The DUF5678 domain-containing protein from Acidobacteriota poses a mixed chemical problem at this site. A helix sets greasy Leu49 beside charged Arg50, Glu53 and Arg56, and a nearby strand offers backbone hydrogen bonds. The chain then ends in a tail that runs from acidic residues to exposed Phe106 and Trp109. A binder has to cover the nonpolar groups without stranding the charges.

The binder here was an antibody Fv. All the structures and binding outcomes below came from computation, and none was measured.

Target sequence: MASADVDRIIEEARRLPPDDKRRLREALDREEQAKVQPSDRAVDLSRELRWIEEHRSEYAGQWVAVRGDRLLSNGPNGKEVYEAARAAGDESPFVTRIEPTDDLPFGGW

Starting Fv: VH: QVQLKESGPGILQPSQTLSLTCSFSGFSLNSKGSYLSWIRQPSGKGLEWLAHIDDKDNKYYNPSLKSRLKISKDTSNNQVFLKITSVDTADTATYYCVQTRRGYWGQGTSVTVSS VL: DIVLTQSPGSLAVSLGQRATISCRASESEGGWSVVLMHWYQQKPGQPPKLLIYRSINLASGIPDRFSGSGSRTDFTLTINPVEADDVATYYCQQYHDDRVTFGAGTKLEIK

A model of the two together, with the target as the first chain:
């Protein structure tokens, strides 16, 4: 449903004159740039990140939700892990997936 | 010891197909989780990821360029290939082959698309 | 795609002082998972070299005057103290949903 709506929008955009296509592109770029400048209330996650590095082998291949040095939830489904941490009272849990142990990407991917 | 070396045409004309080869040693693409990637960098500009291919022959492409890119590998000869169709001057860049797991980069090969 | 915005575009720092380079990530779809940030150093005529991976880990052979930290969307590379050998361009990079993006780079100079 949503992708069919996007396909219709794309077809309409293709019919725009070149100047209007440029304007559309610039407007979308401005909207995306606004999203990149989010709330300044970001919390430092160094403790959580360190906990994850220290426990990689134990939770390899799982999603984890962590606050400070405490594990809030873990499991194979990231959304369920997130929602369990929310139910336990964490408004903005740090949730990430720990790669399987023998699948260790260096270089960022 | 891991080594990667890119090779390509150096110079080509607009509308041609750019063919790049990465020849490597010191690791195998058959190893679980092995990934090899292509990154490019126009002179004086930033880095742009193009594609990567994993040990199971899954292929991943930069969405903005996907219609023009084809990545493939020849595991028995330790080579990975990238083709970019319909080149123009915006494709002028240094092209790097990257072993993702270890963060090893080749020295790059310069490609100029000239009119 | 996750857009990475680096700041500043260039930075001049005296020898022996602290340099701080920022990278801000756009939020992921759904907003519940957090990306991990990686940092590269690139000197002219050379390929990039990995400095920091998964936001806080120092890559092999990199001196501990380089460090990384991060939040949900804001990530920092710190160089302290800055040495002459640190003149380079620095890039942040992330991997999410099988796609890779880079920041636009920050040029570090000695003033």
């Amino acid at each position: 449903m949503a992708s069919a709506d996007v396909d219709r929008i794309i077809e309409e955009a293709r019919r725009l004159p070149p100047d209007d296509k440029r304007r559309l592109r610039e407007a979308l770029d401005r909207e995306e740039q606004a999203k990149v400048q989010p709330s300044d209330r970001a919390v430092d996650l160094s403790r959580e990140l360190r906990w994850i590095e220290e426990h990689r082998s134990e939770y390899a291949g799982q999603w984890v939700a962590v606050r400070g040095d405490r594990l809030l939830s873990n499991g194979p489904n990231g959304k369920e892990v997130y929602e369990a941490a929310r139910a336990a009272g964490d408004e903005s849990p740090f949730v990430t997936r720990i790669e399987p142990t023998d699948d260790l990407p260096f270089g960022g991917w | 010891q891991v080594q990667l070396k890119e090779s390509g045409p150096g110079i080509l004309q607009p509308s041609q197909t750019l063919s790049l080869t990465c020849s490597f040693s010191g690791f195998s693409l058959n190893s679980k989780g092995s990934y090899l990637s292509w990154i490019r960098q126009p002179s004086g500009k930033g880095l742009e990821w193009l594609a990567h291919i994993d040990d199971k022959d899954n292929k991943y492409y930069n969405p903005s360029l996907k219609s023009r890119l084809k990545i493939s590998k020849d595991t028995s000869n330790n080579q990975v290939f990238l083709k970019i169709t319909s080149v123009d001057t915006a494709d002028t860049a240094t092209y790097y082959c990257v072993q993702t797991r270890r963060g090893y980069w080749g020295q790059g090969t310069s490609v100029t698309v000239s009119s | 795609d996750i857009v990475l915005t680096q700041s500043p575009g260039s930075l001049a720092v005296s020898l022996g002082q602290r340099a701080t380079i920022s990278c801000r990530a756009s939020e992921s779809e759904g907003g519940w998972s957090v990306v991990l940030m990686h940092w590269y150093q690139q000197k002219p005529g050379q390929p990039p070299k990995l400095l920091i991976y998964r936001s806080i880990n120092l890559a092999s052979g990199i001196p501990d005057r380089f460090s990384g930290s991060g939040s949900r969307t804001d990530f920092t590379l710190t160089i302290n103290p800055v040495e002459a050998d640190d003149v380079a361009t620095y890039y942040c990079q992330q991997y999410h949903d099988d796609r890779v993006t880079f920041g636009a780079g920050t040029k570090l100079e000695i003033k």

Numbering is sequential along each chain rather than by an antibody scheme. Binder residues are marked HC (heavy chain) or LC (light chain), and unmarked residues belong to the target. At the start, the light chain lay against the helix and strand, while both chains surrounded Trp109. Each step was compared with the working design, the best one so far.

## Step 1: LC 36

LC L36P left predicted binding about the same. LC Leu36, in CDR-L1, only grazed Leu49, Arg56, Phe94 and Thr96. Proline made no lasting contact, while nearby LC Val34 picked up Leu45. Little direct packing seemed to be at stake, and the starting Fv remained the working design.

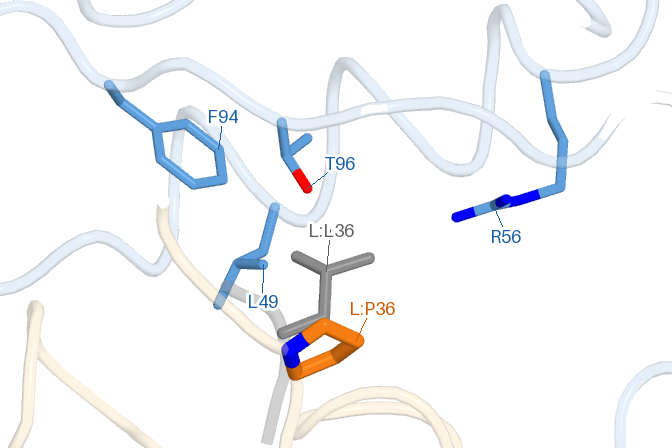
LC L36P near target Leu49, Arg56, Phe94 and Thr96, with the old side chain gray, the new one orange and target residues blue. These views use one predicted model apiece and draw its polar contacts as dashes; a bond that most other predictions lack is treated as absent in the text.

## Step 2: HC 103, LC 57 and LC 95

HC G103W + LC N57D + LC Y95F ranked far worse and was dropped. The variant could not be placed reliably, so its contacts were unknown. Beforehand, HC Gly103 in CDR-H3 had brushed Phe106, LC Asn57 in CDR-L2 had hydrogen-bonded to Glu53, and LC Tyr95 in CDR-L3 had rested on Trp109. Crowding by the new tryptophan or repulsion between aspartate and Glu53 was plausible, but neither was tested alone.

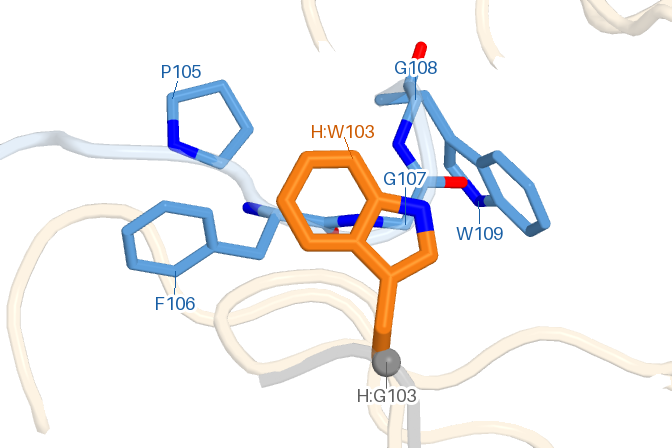
HC G103W, laid onto the earlier pose, beside target Pro105 to Trp109.

## Step 3: HC 32, LC 57 and LC 95

With HC K32R + LC N57V + LC Y95N, predicted binding was stronger. In CDR-H1, HC Lys32 had held nothing steadily, whereas arginine lay against Pro100 and hydrogen-bonded to the Thr101 backbone. LC Val57 kept the packing on Glu53 without the hydrogen bond, and LC Asn95 still touched Trp109. That tryptophan lost its hydrogen bonds to HC Ser37 and HC Thr100, and its packing with HC Val98.

The new hold on the tail may have outweighed these losses, though the credit could not be divided. All three swaps entered the working design.

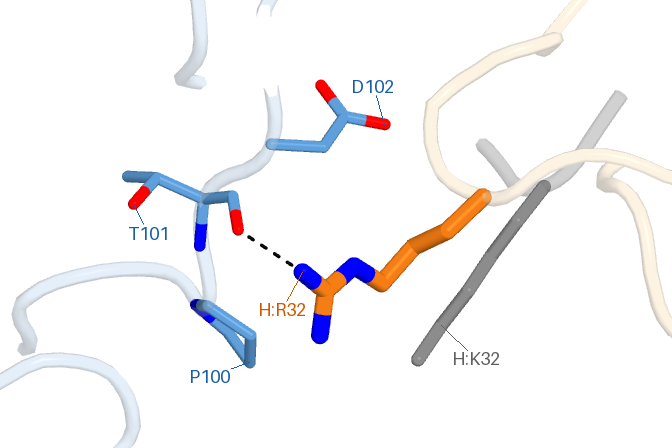
HC K32R beside target Pro100, Thr101 and Asp102.

## Step 4: HC 103, LC 38 and LC 56

HC G103K + LC H38R + LC I56V was predicted to impair binding severely and was not kept. HC Lys103 reached Phe106, while LC 38 in CDR-L1 exchanged a glancing contact with Gly108 for one with Phe106. In CDR-L2, LC Ile56 had covered Leu49 and Arg50, and the shorter valine met Ser46 and Leu49 instead. HC Arg32 also lost Pro100. Adding positive charge beside a nonpolar stretch of tail may have been costly, as may the thinner helix packing.

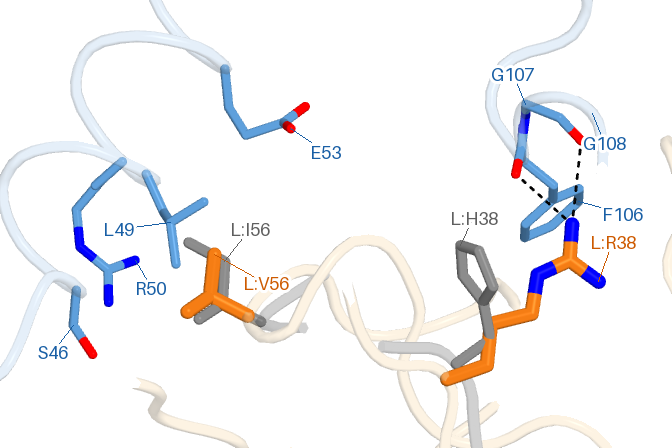
LC I56V and LC H38R with target Ser46, Leu49, Arg50, Glu53 and Phe106 to Gly108.

## Step 5: LC 34

LC V34I ranked better and was carried forward. LC Val34, in CDR-L1, had packed on Phe94 and made a backbone hydrogen bond with Val95. Isoleucine preserved both and reached Leu45 and Thr96 as well. LC Arg72 gained packing on Phe94, although HC Arg102 lost Leu104 and LC Ser55 lost its packing on Leu49. The extra carbon probably filled nonpolar space while keeping the beta-branched shape that suits strand pairing.

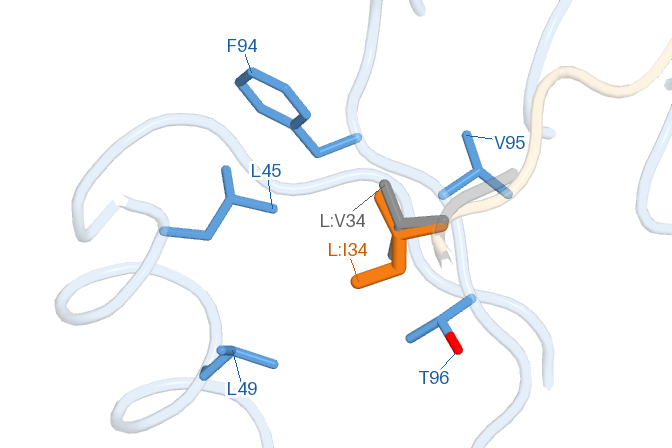
LC V34I, with the old binder laid onto the new pose, among target Leu45, Leu49 and Phe94 to Thr96.

## Step 6: HC 33, 35 and 101

HC G33Y + HC Y35D + HC R101N made no appreciable difference to predicted binding. In CDR-H1, the new tyrosine just reached Asp103, and HC 35 stayed out of steady contact. In CDR-H3, HC Arg101 had skimmed Pro105 and Phe106, whereas asparagine hydrogen-bonded to Asp103 and paired with the Leu104 backbone. The pose moved, giving HC Arg32 a salt bridge to Asp103 but costing LC Gln93 its packing on Trp109. One grip on the tail had apparently been traded for another, and the working design stood.

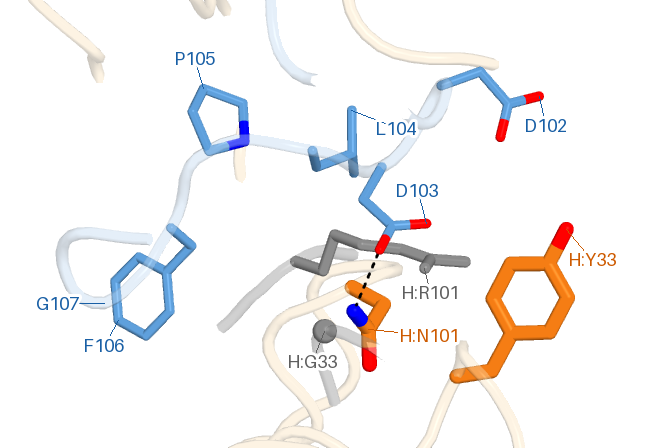
HC R101N and HC G33Y along target Asp102 to Gly107.

## Step 7: LC 54

Predicted binding was far weaker with LC R54Y, which was discarded. LC Arg54, in CDR-L2, had formed a salt bridge with Glu53 while lying against the like-charged Arg56. The tyrosine variant had no dependable pose, so contacts could not explain the result. A large, rigid ring may have fitted poorly among these charged side chains.

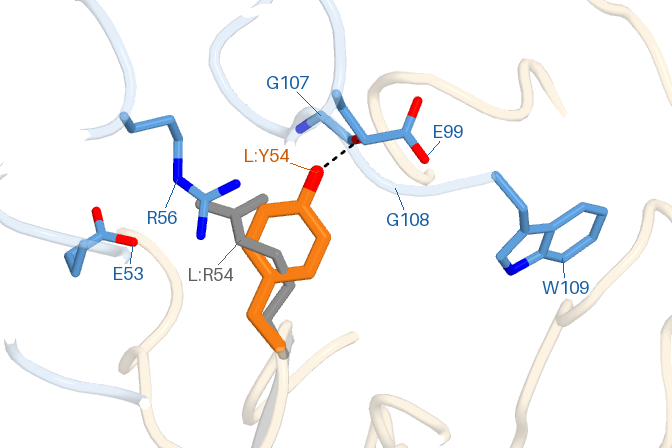
LC R54Y near target Glu53, Arg56, Glu99 and Gly107 to Trp109.

## Step 8: LC 36

LC L36W ranked far worse and was set aside. Where leucine had lightly touched Leu49 and Thr96, tryptophan packed on both and on Ile52, and hydrogen-bonded to Thr96. HC Arg101 even gained a salt bridge with Glu99. However, LC Ile34 lost Leu45 and LC Arg72 lost Phe94, the packing acquired in step 5. The indole probably made room for itself at its neighbors' expense.

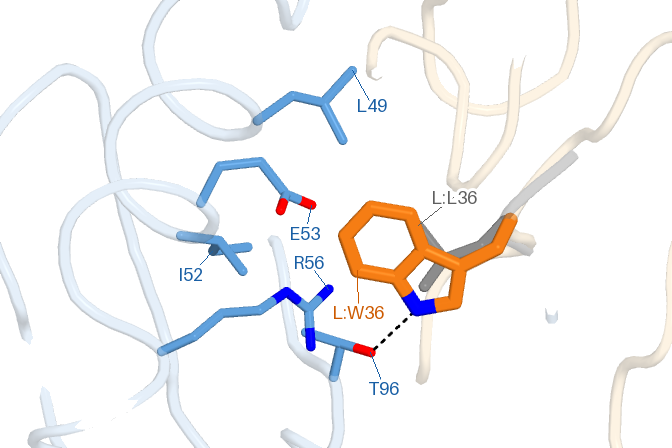
LC L36W among target Leu49, Ile52, Glu53, Arg56 and Thr96.

## Step 9: LC 55

LC S55Y was predicted to impair binding greatly, so serine stayed. This CDR-L2 residue had sat at the edge of Leu49, and the variant yielded no trustworthy pose. A lack of room for tyrosine against the helix was a reasonable guess, but there were no contacts to confirm it.

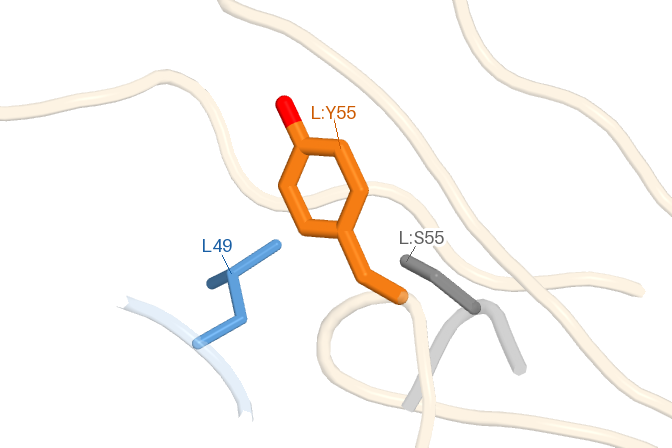
LC S55Y beside target Leu49.

## Step 10: LC 54

LC R54H strengthened predicted binding and joined the working design. Histidine gave up the salt bridge to Glu53, but hydrogen-bonded to Arg56 and Glu99 and packed on Phe106. The heavy chain engaged the tail further: HC Arg32 and HC Thr100 made backbone hydrogen bonds with Asp102 and Trp109, respectively, and HC Arg101 packed on Glu99.

A mostly neutral imidazole can both donate and accept hydrogen bonds, which likely suited a spot between opposite charges and relieved repulsion from Arg56. Tyrosine had also removed the charge, so the compact shape and bonding geometry presumably mattered too.

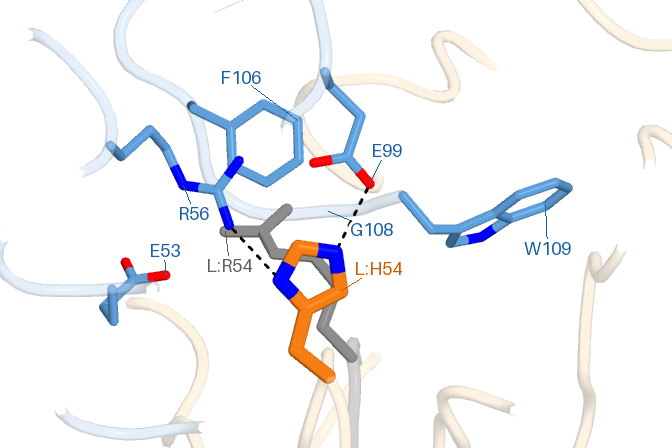
LC R54H with target Glu53, Arg56, Glu99, Phe106, Gly108 and Trp109.

## Step 11: HC 101, HC 102 and LC 33

HC R101K + HC R102I + LC S33K ranked far worse and went no further. HC Lys101 kept Phe106 and the backbone bonds to Gly107 and Gly108, and gained a salt bridge to Asp102. It lost arginine's packing on Glu99 and Thr101 and its bond to the Trp109 backbone. HC Ile102 held Pro105 but not Leu104, and LC Lys33 in CDR-L1 leaned on Trp63, which serine had only brushed. HC Arg32 lost its bond to Asp102, and LC Ile34 lost Leu45. The new salt bridge seemingly could not offset such widespread losses, though no single swap could be blamed.

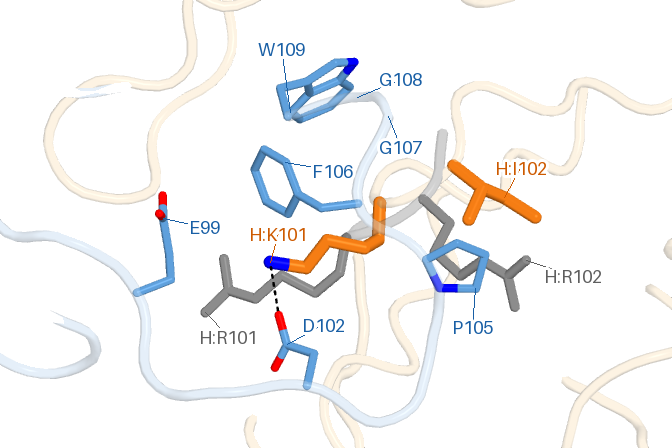
HC R101K and HC R102I with target Glu99, Asp102 and Pro105 to Trp109.

## Step 12: LC 36

With LC L36S, predicted binding was much weaker, and leucine was retained. Serine lost the faint contacts with Leu49 and Thr96, and the binder settled differently. HC His52 found Trp109 and LC His54 bonded to Glu53, but the heavy-chain contacts gained in step 10 disappeared. Leucine may therefore have been supporting the arrangement more than its own contacts suggested.

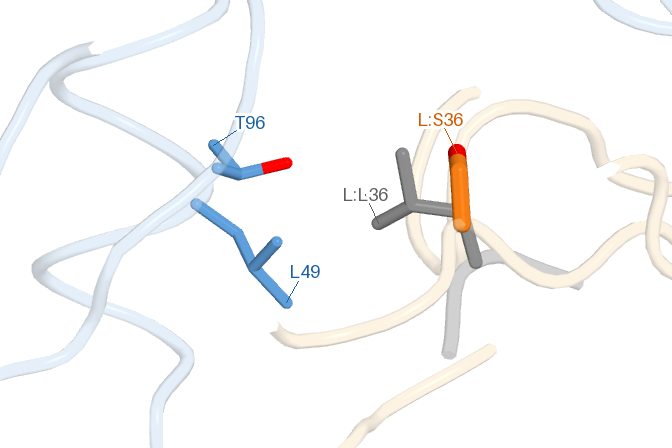
LC L36S near target Leu49 and Thr96.

## Step 13: LC 36

LC L36G ranked far worse and was also dropped. Glycine had no steady partner, and the pose changed. LC His54 engaged Glu53, the backbone bonds from HC Arg32 and HC Thr100 were lost, and HC Arg101 left Phe106. Proline had been tolerated without contacts, albeit in the starting Fv, so a moderately sized nonpolar residue here may serve mainly to shape CDR-L1.

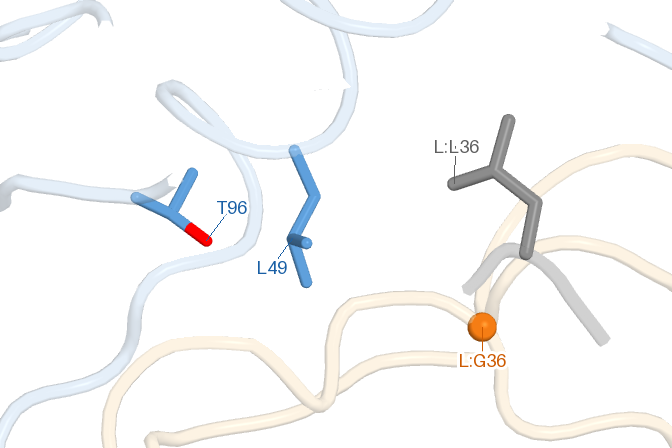
LC L36G near target Leu49 and Thr96.

## Step 14: LC 33, 36 and 100

LC S33T + LC L36F + LC V100I was predicted to weaken binding sharply and was not adopted. Threonine, like serine, only skimmed Trp63 and Val95. Phenylalanine packed more fully than leucine on Leu49 and Thr96, while LC 100 in CDR-L3 switched from Trp109 to Phe106. The pose shifted, and the heavy-chain gains of step 10 were lost. This was consistent with LC 36 disliking large rings, but the change beside Trp109 could equally have contributed.

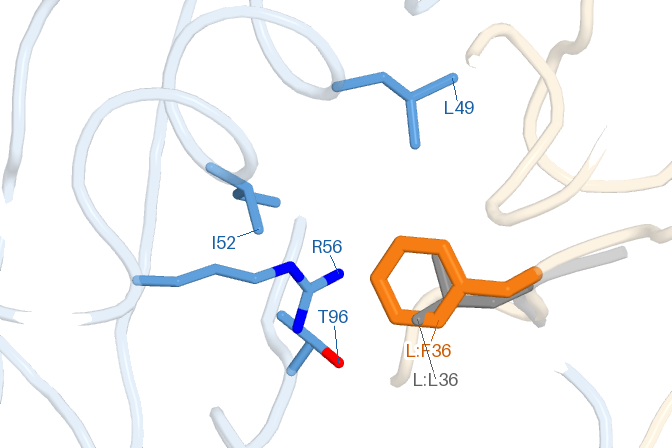
LC L36F among target Leu49, Ile52, Arg56 and Thr96.

## Step 15: HC 32, LC 33 and LC 53

HC R32K + LC S33T + LC Y53L ranked far worse, leaving the working design unchanged. HC Lys32 lost arginine's hold on Asp102 and merely grazed Thr101, while LC Thr33 packed on Trp63. In the framework, LC Tyr53 had hydrogen-bonded to Glu53 and lain across Phe106, Gly107 and Gly108, whereas leucine made no lasting contact. HC Thr100 and HC Arg101 also lost tail contacts. Removing two supports for the tail at once probably loosened it, although their shares could not be separated.

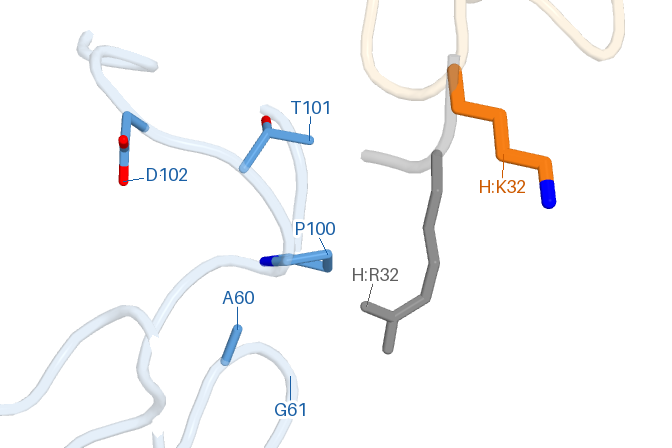
HC R32K near target Ala60, Gly61 and Pro100 to Asp102.

## What the target wants

The best design came from step 10 and carried HC K32R + LC V34I + LC R54H + LC N57V + LC Y95N. It ranked far better than the starting Fv, and its interface was predicted with confidence.

Final Fv: VH: QVQLKESGPGILQPSQTLSLTCSFSGFSLNSRGSYLSWIRQPSGKGLEWLAHIDDKDNKYYNPSLKSRLKISKDTSNNQVFLKITSVDTADTATYYCVQTRRGYWGQGTSVTVSS VL: DIVLTQSPGSLAVSLGQRATISCRASESEGGWSIVLMHWYQQKPGQPPKLLIYHSIVLASGIPDRFSGSGSRTDFTLTINPVEADDVATYYCQQNHDDRVTFGAGTKLEIK

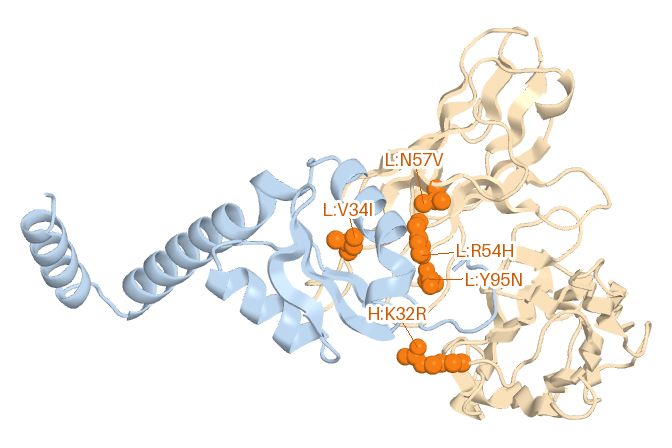
The final complex, with the target pale blue, the binder pale orange and side chains that differ from the start as orange spheres.

On the folded body of the target, the predictions favor close nonpolar fit supported by backbone pairing. Isoleucine at LC 34, which pairs with Val95 and covers Leu45, Phe94 and Thr96, has direct support from a single swap. So does histidine at LC 54, a compact polar ring between Arg56 and Glu99. LC Trp32 against Trp63 and Tyr82, LC Ile56 on Leu49, and LC Gly70 and LC Arg72 bonding to the target backbone also carry the modelled interface, but were never tested individually.

Along the tail, the predictions favor keeping the arginines at HC 32, 101 and 102, the backbone bonds around them, and the aromatic LC Tyr53 across Phe106 to Gly108. Trp109 sits among HC Thr100 and LC His38, Tyr40, Gln93, Asn95 and Val100. The evidence here is less direct, since it comes from combined swaps and modelled contacts, and one combination with asparagine at HC 101 was tolerated.

The predictions disfavor tyrosine at LC 54 or 55 and tryptophan, serine or glycine at LC 36, where leucine is the safest choice. Both combinations that enlarged HC Gly103 also ranked far worse. New contacts are worth little in these models when they displace the packing around LC Ile34 or the backbone bonds to the tail.